# Reading an antibody interface on Hsp15

Hsp15 is a small bacterial heat shock protein, and this one comes from Paracoccus. The site of interest spans an acidic helical stretch, a neighboring patch of strands and the loops around them.

Target sequence: MSETAETLRLDKWLFFARFFKSRGVAAERIERGGIRLNGQPCRKPGRAIRPGDLIVISAFGHLRCIRVTALPERRGPASEARESYEILDDGAAQKSG

The binder is an antibody Fv with heavy and light variable domains.

Starting design: VH: DVQLQESGPSLVKPSQTLSLTCSVTGDSITSRRNSWIRKFPGNRLEYMGYVLSESRYKYNPSLKSRISITRDTSKNQYYLDLNSVTTEDTATYYCANLKKNYWGQGTLVTVSA VL: DIVLTQSPATLSVTPGNSVSLSCRASQSINYVLHWYQQKSHESPRLLIKYTSETISGIPSRFSGSGSGTDFTLSINSVETEDFGMYFCQQTLRIPYTFGGGTKLEIK

Folding the sequences together gives this model.
Amino acid sequence: MSETAETLRLDKWLFFARFFKSRGVAAERIERGGIRLNGQPCRKPGRAIRPGDLIVISAFGHLRCIRVTALPERRGPASEARESYEILDDGAAQKSG
Amino acid sequence: DVQLQESGPSLVKPSQTLSLTCSVTGDSITSRRNSWIRKFPGNRLEYMGYVLSESRYKYNPSLKSRISITRDTSKNQYYLDLNSVTTEDTATYYCANLKKNYWGQGTLVTVSA
Amino acid sequence: DIVLTQSPATLSVTPGNSVSLSCRASQSINYVLHWYQQKSHESPRLLIKYTSETISGIPSRFSGSGSGTDFTLSINSVETEDFGMYFCQQTLRIPYTFGGGTKLEIK
């Protein structure tokens, strides 16, 4: 029987999904207030993440809105990481070609 | 274009193992949550599980030790093995990638003496 | 397991009229609820993801709403090609589960 994790810590998720190069960098960025979770500022690296959660990452005027679609069990290659989220950037994601 | 195609026997006897293959073209199965779903008579759908790698997979607890989902990346195929089948396992079996919204056509498997 | 209960089981409608299909979850699934259409001898076709997000290639007459435990698929001005089965699905928690379906048929 496979075990099922229902949540994953925000700092781990950001690291496993390759948004930051280490869990420590992810945690530092969360604590500094650069991350929004479901529309609210989040400063807790241990905050539980679930599929469907919306994460906004703000850095130097660059805004990335992402939806969590899966909870990876480890940091894998980039192709695996991209399976764990969907980018919802307002300009590119909303415009039909 | 991505295509998923189920193959395997259409008739299996009770107590045997049901074995199906999903052949994928147009996309790599590597790093994907390669899934199996089945539809029973009466239109009930059941998610069976996925394989991501040899060490990373999730199965529906209702299927417990009866199910195995495996893959062969060199053939770009993944597989379903369901042990000790009964007539209650009669269903149409689909392979799918839910995130990318790809489904196979489905294959009916009947379990009958 | 999260049980999804769809109602009604069968819905008869004259083309041109609008309908709403209900999906109720046994516990909160936030908004992680998807709608599929399945016609005879076809695989499921994704109509709406994450409660209300549209899918490229799906007619705009399909829309979704709800949150938590109560969700609705709306079809404005039903067309003859819309008849078939409709299923909701949650992907918040493994095992993912589907509703029992609503059959949409011509009145």

Numbering is sequential along each chain. Binder residues are labeled heavy or light, and unlabeled residues belong to the target. All structures and binding effects described here are computed, with none measured. Each variant is built on and compared with the reference, meaning the best design up to that point.

## Contacts along the strands and the helix

The first variant is light R93->I, replacing a CDR3 arginine that rests against E6. Predicted affinity falls sharply, and the model cannot place the variant reliably. A short, branched hydrocarbon probably makes a poor substitute for a long, positive side chain beside a glutamate.

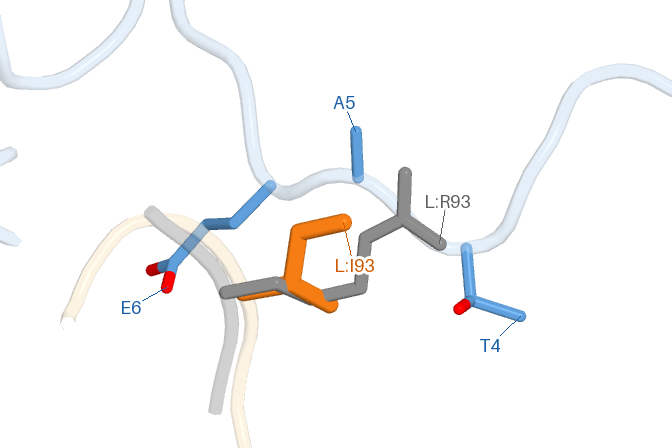
Light R93->I near target T4, A5 and E6, with the old side chain gray, the new one orange and target residues blue. Here and below, any dashes link polar atoms that lie close in one sampled model; the text goes by what most predictions agree on, which may be fewer bonds.

Heavy L52->F enlarges a CDR2 leucine that only grazes E80. The calculation strongly disfavors it and gives no dependable pose. So faint a contact does not explain the loss, though a rigid ring may be hard to fit here.

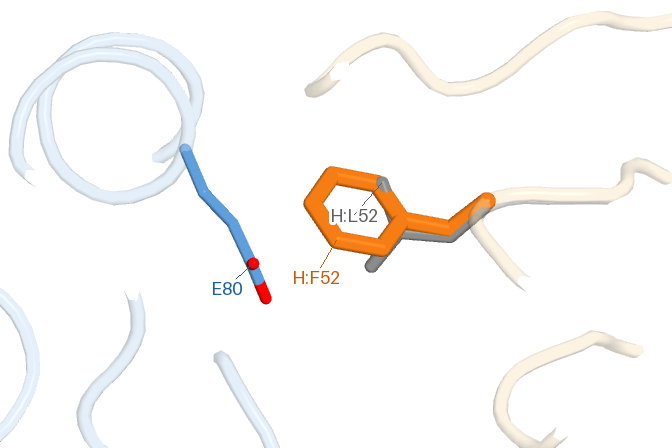
Heavy L52->F, overlaid on the reference pose, beside target E80.

Light Y50->Q changes the CDR2 tyrosine lying against R67. This variant is predicted to bind much more weakly, and its position on the target is uncertain. An aromatic face suits arginine's flat, charged tip, and glutamine likely cannot supply the same support.

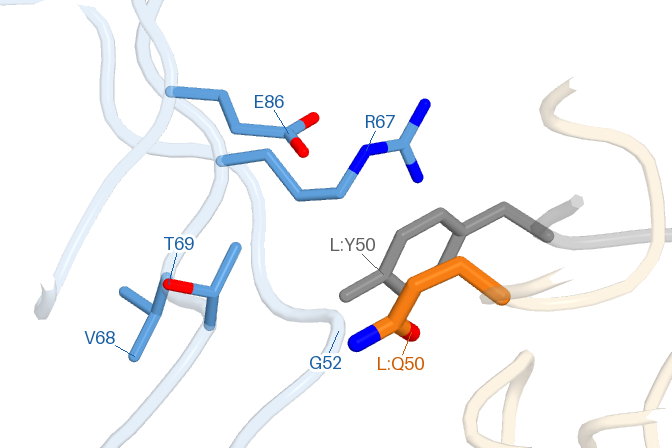
Light Y50->Q with target G52, R67, T69 and E86.

Heavy S31, in CDR1, hydrogen bonds to S79 and sits against both S79 and E80. Heavy S31->L is predicted to be highly deleterious, with no trustworthy complex to inspect. Leucine lacks the hydroxyl and may also crowd the helix.

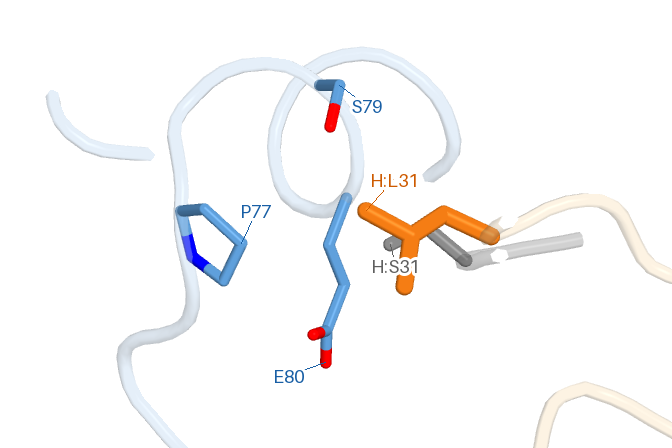
Heavy S31->L near target P77, S79 and E80.

Next comes heavy Y57->W / light Y31->V. Heavy Y57 has no stable target contact, while light Y31 lies against G52 and hydrogen bonds to its backbone and to R67. Predicted affinity drops steeply, and the pose is unresolved. Losing the well-connected light tyrosine is a plausible cause, but the two mutations cannot be separated.

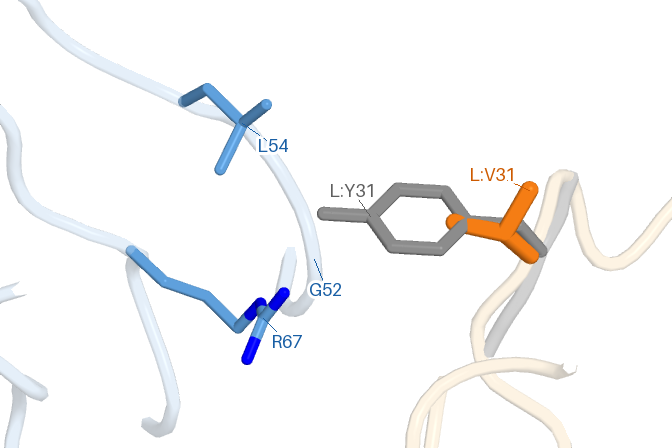
Light Y31->V, overlaid on the reference pose, with target G52, L54 and R67.

Heavy R33->G removes a CDR1 side chain that merely brushes A70, L71 and P72. The variant is disfavored by the calculation, and no reliable pose emerges. Those slight contacts explain little, but losing a positive charge near an acidic surface, or loosening the loop, could matter.

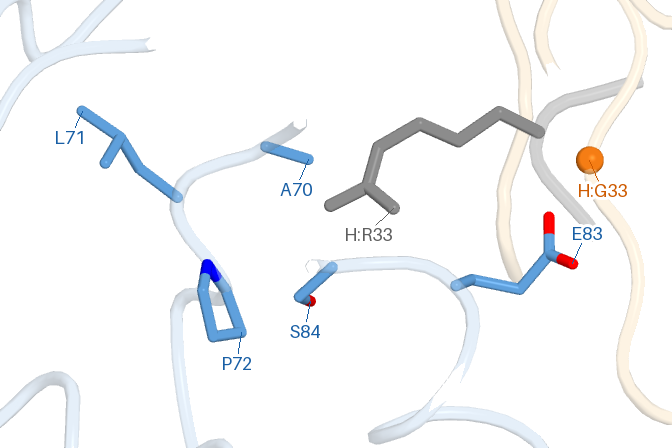
Heavy R33->G, overlaid on the reference pose, near target A70, L71, P72 and E83.

Light Y50->E puts an acid in place of the ring against R67. It is predicted to bind far more weakly, again without a clear placement. Glutamate could in principle pair with arginine, yet it fares poorly just as glutamine does, suggesting that the ring matters more than an opposite charge.

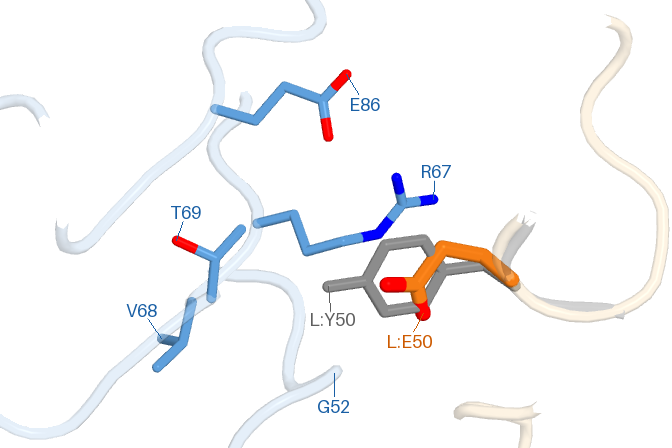
Light Y50->E, overlaid on the reference pose, with target G52, R67 and E86.

## The CDR3 loops and light CDR1

Heavy K100->R alters a CDR3 lysine that makes only glancing contact with E83. Predicted affinity rises, and this variant becomes the reference. The arginine forms a salt bridge with E83, probably because its longer reach and broader charged group meet the carboxylate more easily.

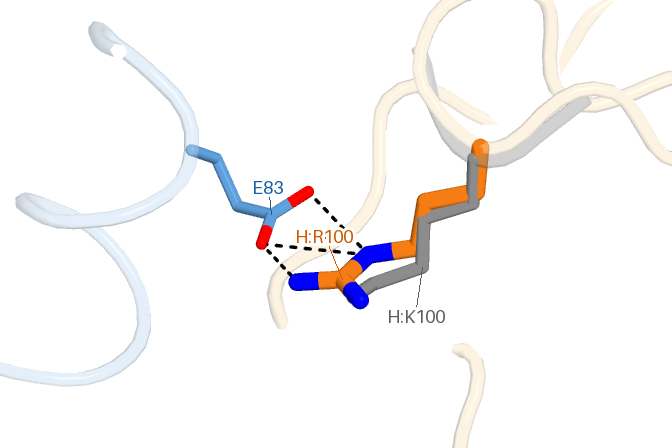
Heavy K100->R beside target E83.

In light N30->R / light L92->A, the old asparagine just reaches D53 and the old leucine leans on R50. The pair is predicted to be beneficial, and both mutations are carried forward. Light R30 forms a salt bridge with D53, hydrogen bonds to the P51 backbone and lies along R50 despite their like charges. Light A92 only skims P51. The new polar bonds offer a likely explanation, and the smaller alanine may make room, but neither mutation is tested alone.

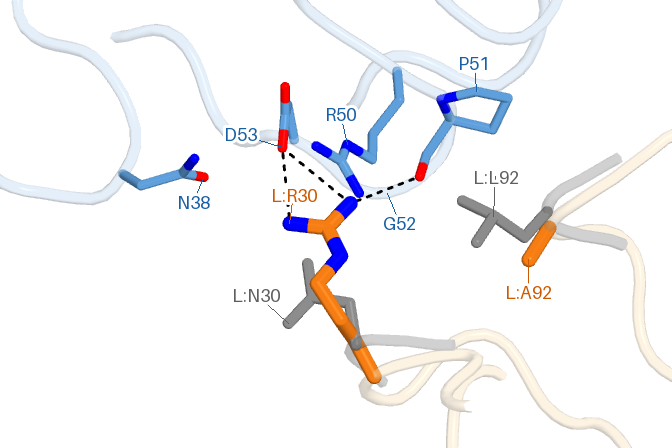
Light N30->R / light L92->A with target R50, P51, G52 and D53.

Light R93->K swaps one positive residue for another against E6. The change is predicted to be neutral, so the reference keeps arginine. Lysine preserves the contact and forms a salt bridge with E6. Taken with the isoleucine result, this suggests a preference for a long, basic side chain of either kind.

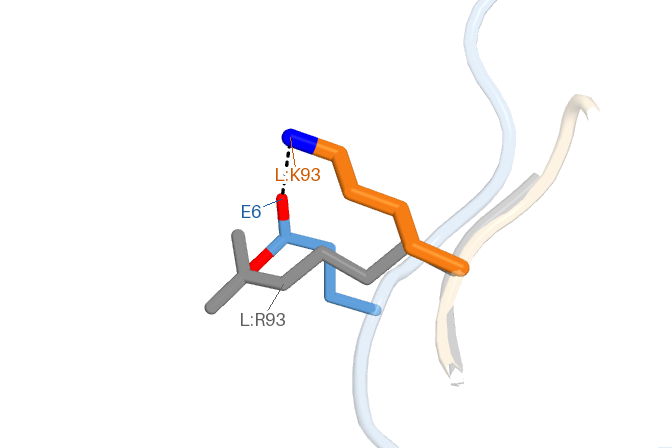
Light R93->K beside target E6.

## Heavy CDR1 and the CDR2 loops

Heavy R32->K shortens an arginine that lies against E83 and forms a salt bridge with it. Predicted affinity is essentially unchanged, and the mutation is not kept. The lysine hardly reaches E83, and heavy K99 loses contact with T69, but heavy R33 gains a hydrogen bond to the E83 backbone. Neighbors in this basic cluster seem able to cover for one another.

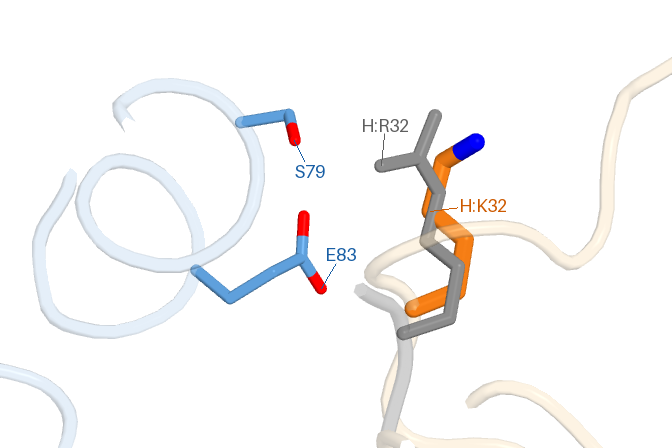
Heavy R32->K near target S79 and E83.

Heavy R56->W / heavy R100->K changes two arginines. Heavy R56 touches R74, a like charge, and pairs with E80, while heavy R100 pairs with E83. The calculation neither favors nor disfavors the variant, and the reference stands. Tryptophan settles against A70, P72 and E80, and the lysine has no lasting target contact. Heavy K99 slips away from T69 and E83, while heavy R33 bonds to both, including a salt bridge with E83. These gains may offset the losses, though the tryptophan's own effect remains unknown.

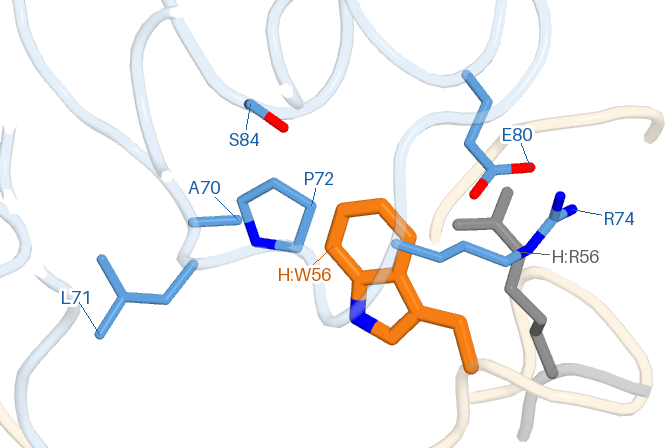
Heavy R56->W with target A70, P72, R74 and E80.

Heavy K58->N replaces a CDR2 lysine that forms a salt bridge with E73. This variant is predicted to bind more tightly and becomes the reference. The asparagine hydrogen bonds to the S2 backbone. Next door, heavy Y57 now contacts M1 and uses its own backbone to hydrogen bond with S2, while heavy L52 loses contact with E80. The shorter, neutral side chain appears to let the target's N-terminus settle along the loop, which may be worth more than the old salt bridge.

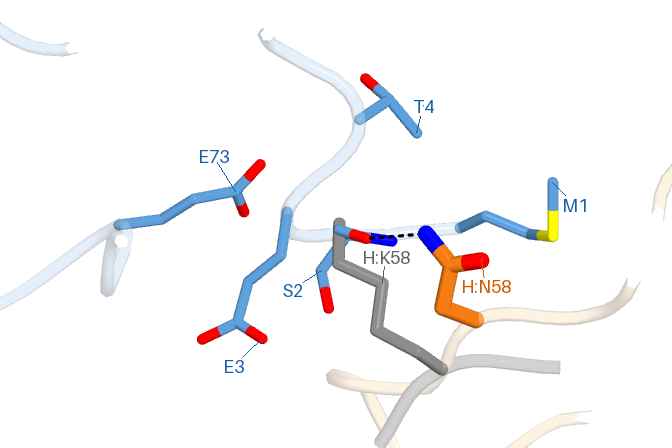
Heavy K58->N with target M1, S2, E3 and E73.

Light E53->D shortens a CDR2 acid that pairs with R67, touches K95 and sits close to the like-charged E86. The predicted effect is neutral, and glutamate stays. Aspartate forms salt bridges with both R67 and K95, so either acid seems to serve between these basic residues. An added salt bridge need not improve the prediction.

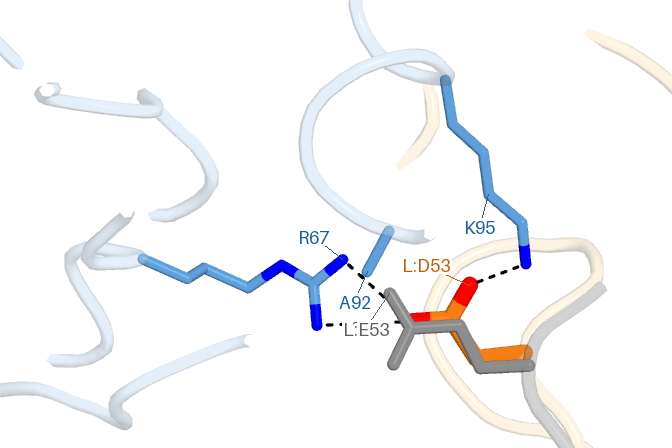
Light E53->D near target R67, A92 and K95.

Heavy Y57->F / heavy Y59->S changes two tyrosines that rest against M1, the first also bonding to S2 through its backbone. Predicted affinity falls. Neither replacement holds a stable target contact. Heavy R33 and heavy Y50 lose their bonds to E3, and heavy R56 leaves R74, although heavy N58 picks up a hydrogen bond to E73. The N-terminus seems to be released as a unit, but which mutation is responsible is unclear.

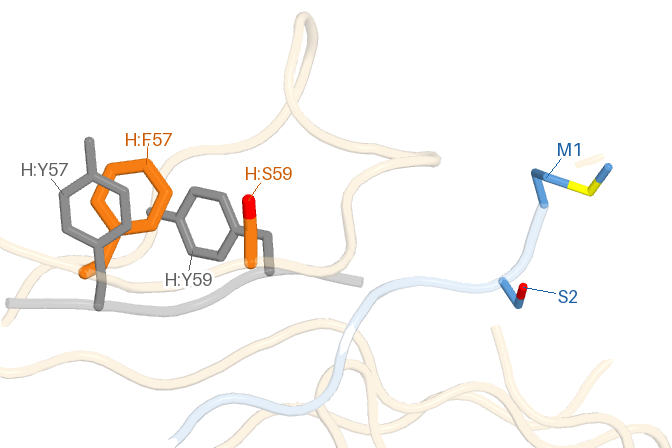
Heavy Y57->F / heavy Y59->S with target M1 and S2.

## The CDR1 loops and light CDR2

Light R30->Y replaces the arginine that lies along R50 and bonds to D53 and the P51 backbone. The calculation strongly disfavors it. Tyrosine does hydrogen bond to N38 and D53 and contacts G52, but it cannot make the salt bridge. Farther away, heavy N58 lets go of S2 and heavy Y59 of M1. Charge pairing with D53 probably matters, although the distant losses may contribute too.

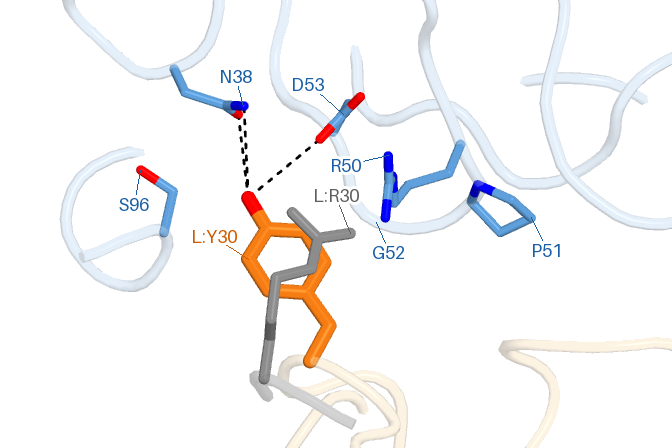
Light R30->Y with target N38, R50, P51, G52 and D53.

Heavy S31->K / light Y50->D alters both the serine bonded to S79 and the ring against R67. The pair is predicted to be severely deleterious, and the complex cannot be modeled with confidence. Both new charges look complementary to nearby target residues, E80 and R67. Earlier substitutions at each position also fare badly, however, so either mutation could account for the result.

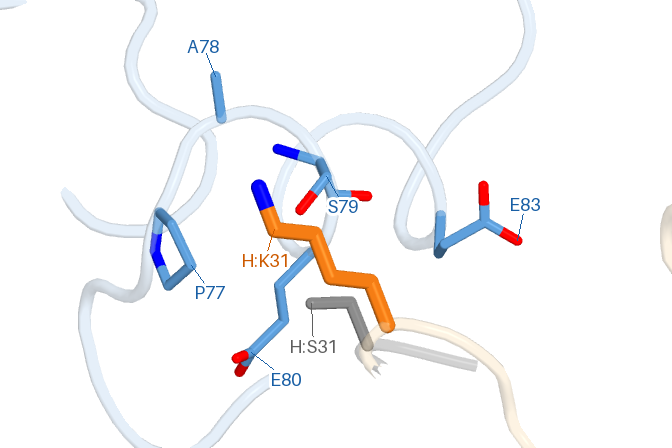
Heavy S31->K, overlaid on the reference pose, near target S79, E80 and E83.

Heavy R33->V removes an arginine that, in the current reference, forms a salt bridge with E3. The variant is predicted to bind more weakly. Valine only grazes E83, heavy R32 loses its hold on that residue, and heavy Y57 loses its backbone-to-backbone bond with S2. New contacts from heavy L52 to E80 and from heavy K99 to the E83 backbone apparently fail to compensate. As with glycine, the missing reach and positive charge are plausible reasons.

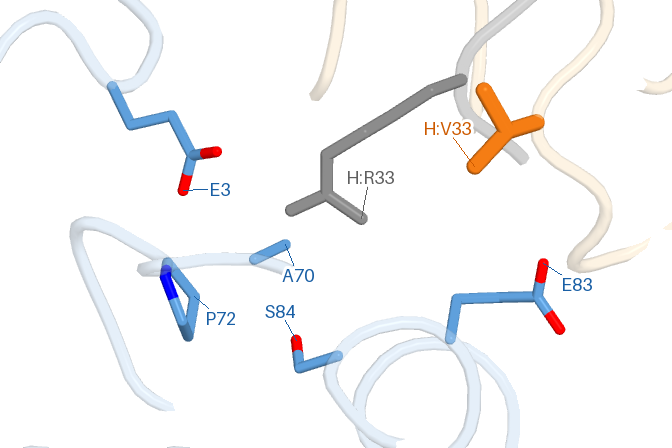
Heavy R33->V with target E3, A70, P72 and E83.

## What Hsp15 wants from a binder

The best design overall carries heavy K58->N / heavy K100->R / light N30->R / light L92->A. It is strongly favored over the start by the calculation, and its interface is predicted with confidence.

Final design: VH: DVQLQESGPSLVKPSQTLSLTCSVTGDSITSRRNSWIRKFPGNRLEYMGYVLSESRYNYNPSLKSRISITRDTSKNQYYLDLNSVTTEDTATYYCANLKRNYWGQGTLVTVSA VL: DIVLTQSPATLSVTPGNSVSLSCRASQSIRYVLHWYQQKSHESPRLLIKYTSETISGIPSRFSGSGSGTDFTLSINSVETEDFGMYFCQQTARIPYTFGGGTKLEIK

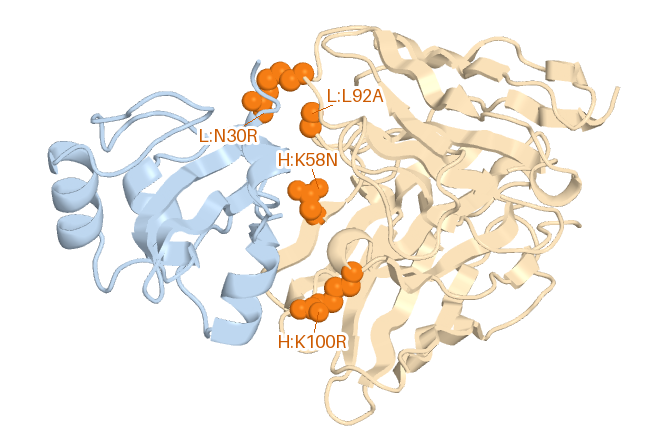
The whole final complex, with the target pale blue, the binder pale orange and side chains that differ from the start as orange spheres.

Along the acidic helix, the predictions favor basic residues. Heavy R32 and heavy R100 pair with E83, heavy R56 pairs with E80, and heavy K99 bonds to the backbone of R82 and Y85. This cluster tolerates some rearrangement, whereas heavy S31 is best left small and polar against S79.

Across the strands, they favor the aromatic light Y50 against R67, an acid at light 53 and arginine at light 30 facing D53. Light Y31 contacts G52, and the framework residue light K49 pairs with E86. Light 93 accepts arginine or lysine.

At the N-terminus, the favored arrangement has a short, neutral heavy N58 bonding to S2, flanked by heavy Y57 and heavy Y59 against M1, with heavy R33 pairing with E3.

The predictions argue against larger side chains at heavy 31 or heavy 52, stripping the charge from heavy 33, light 30 or light 93, and trading light Y50 for an amide or acid. On this surface, a salt bridge is best judged together with what happens to the contacts around it.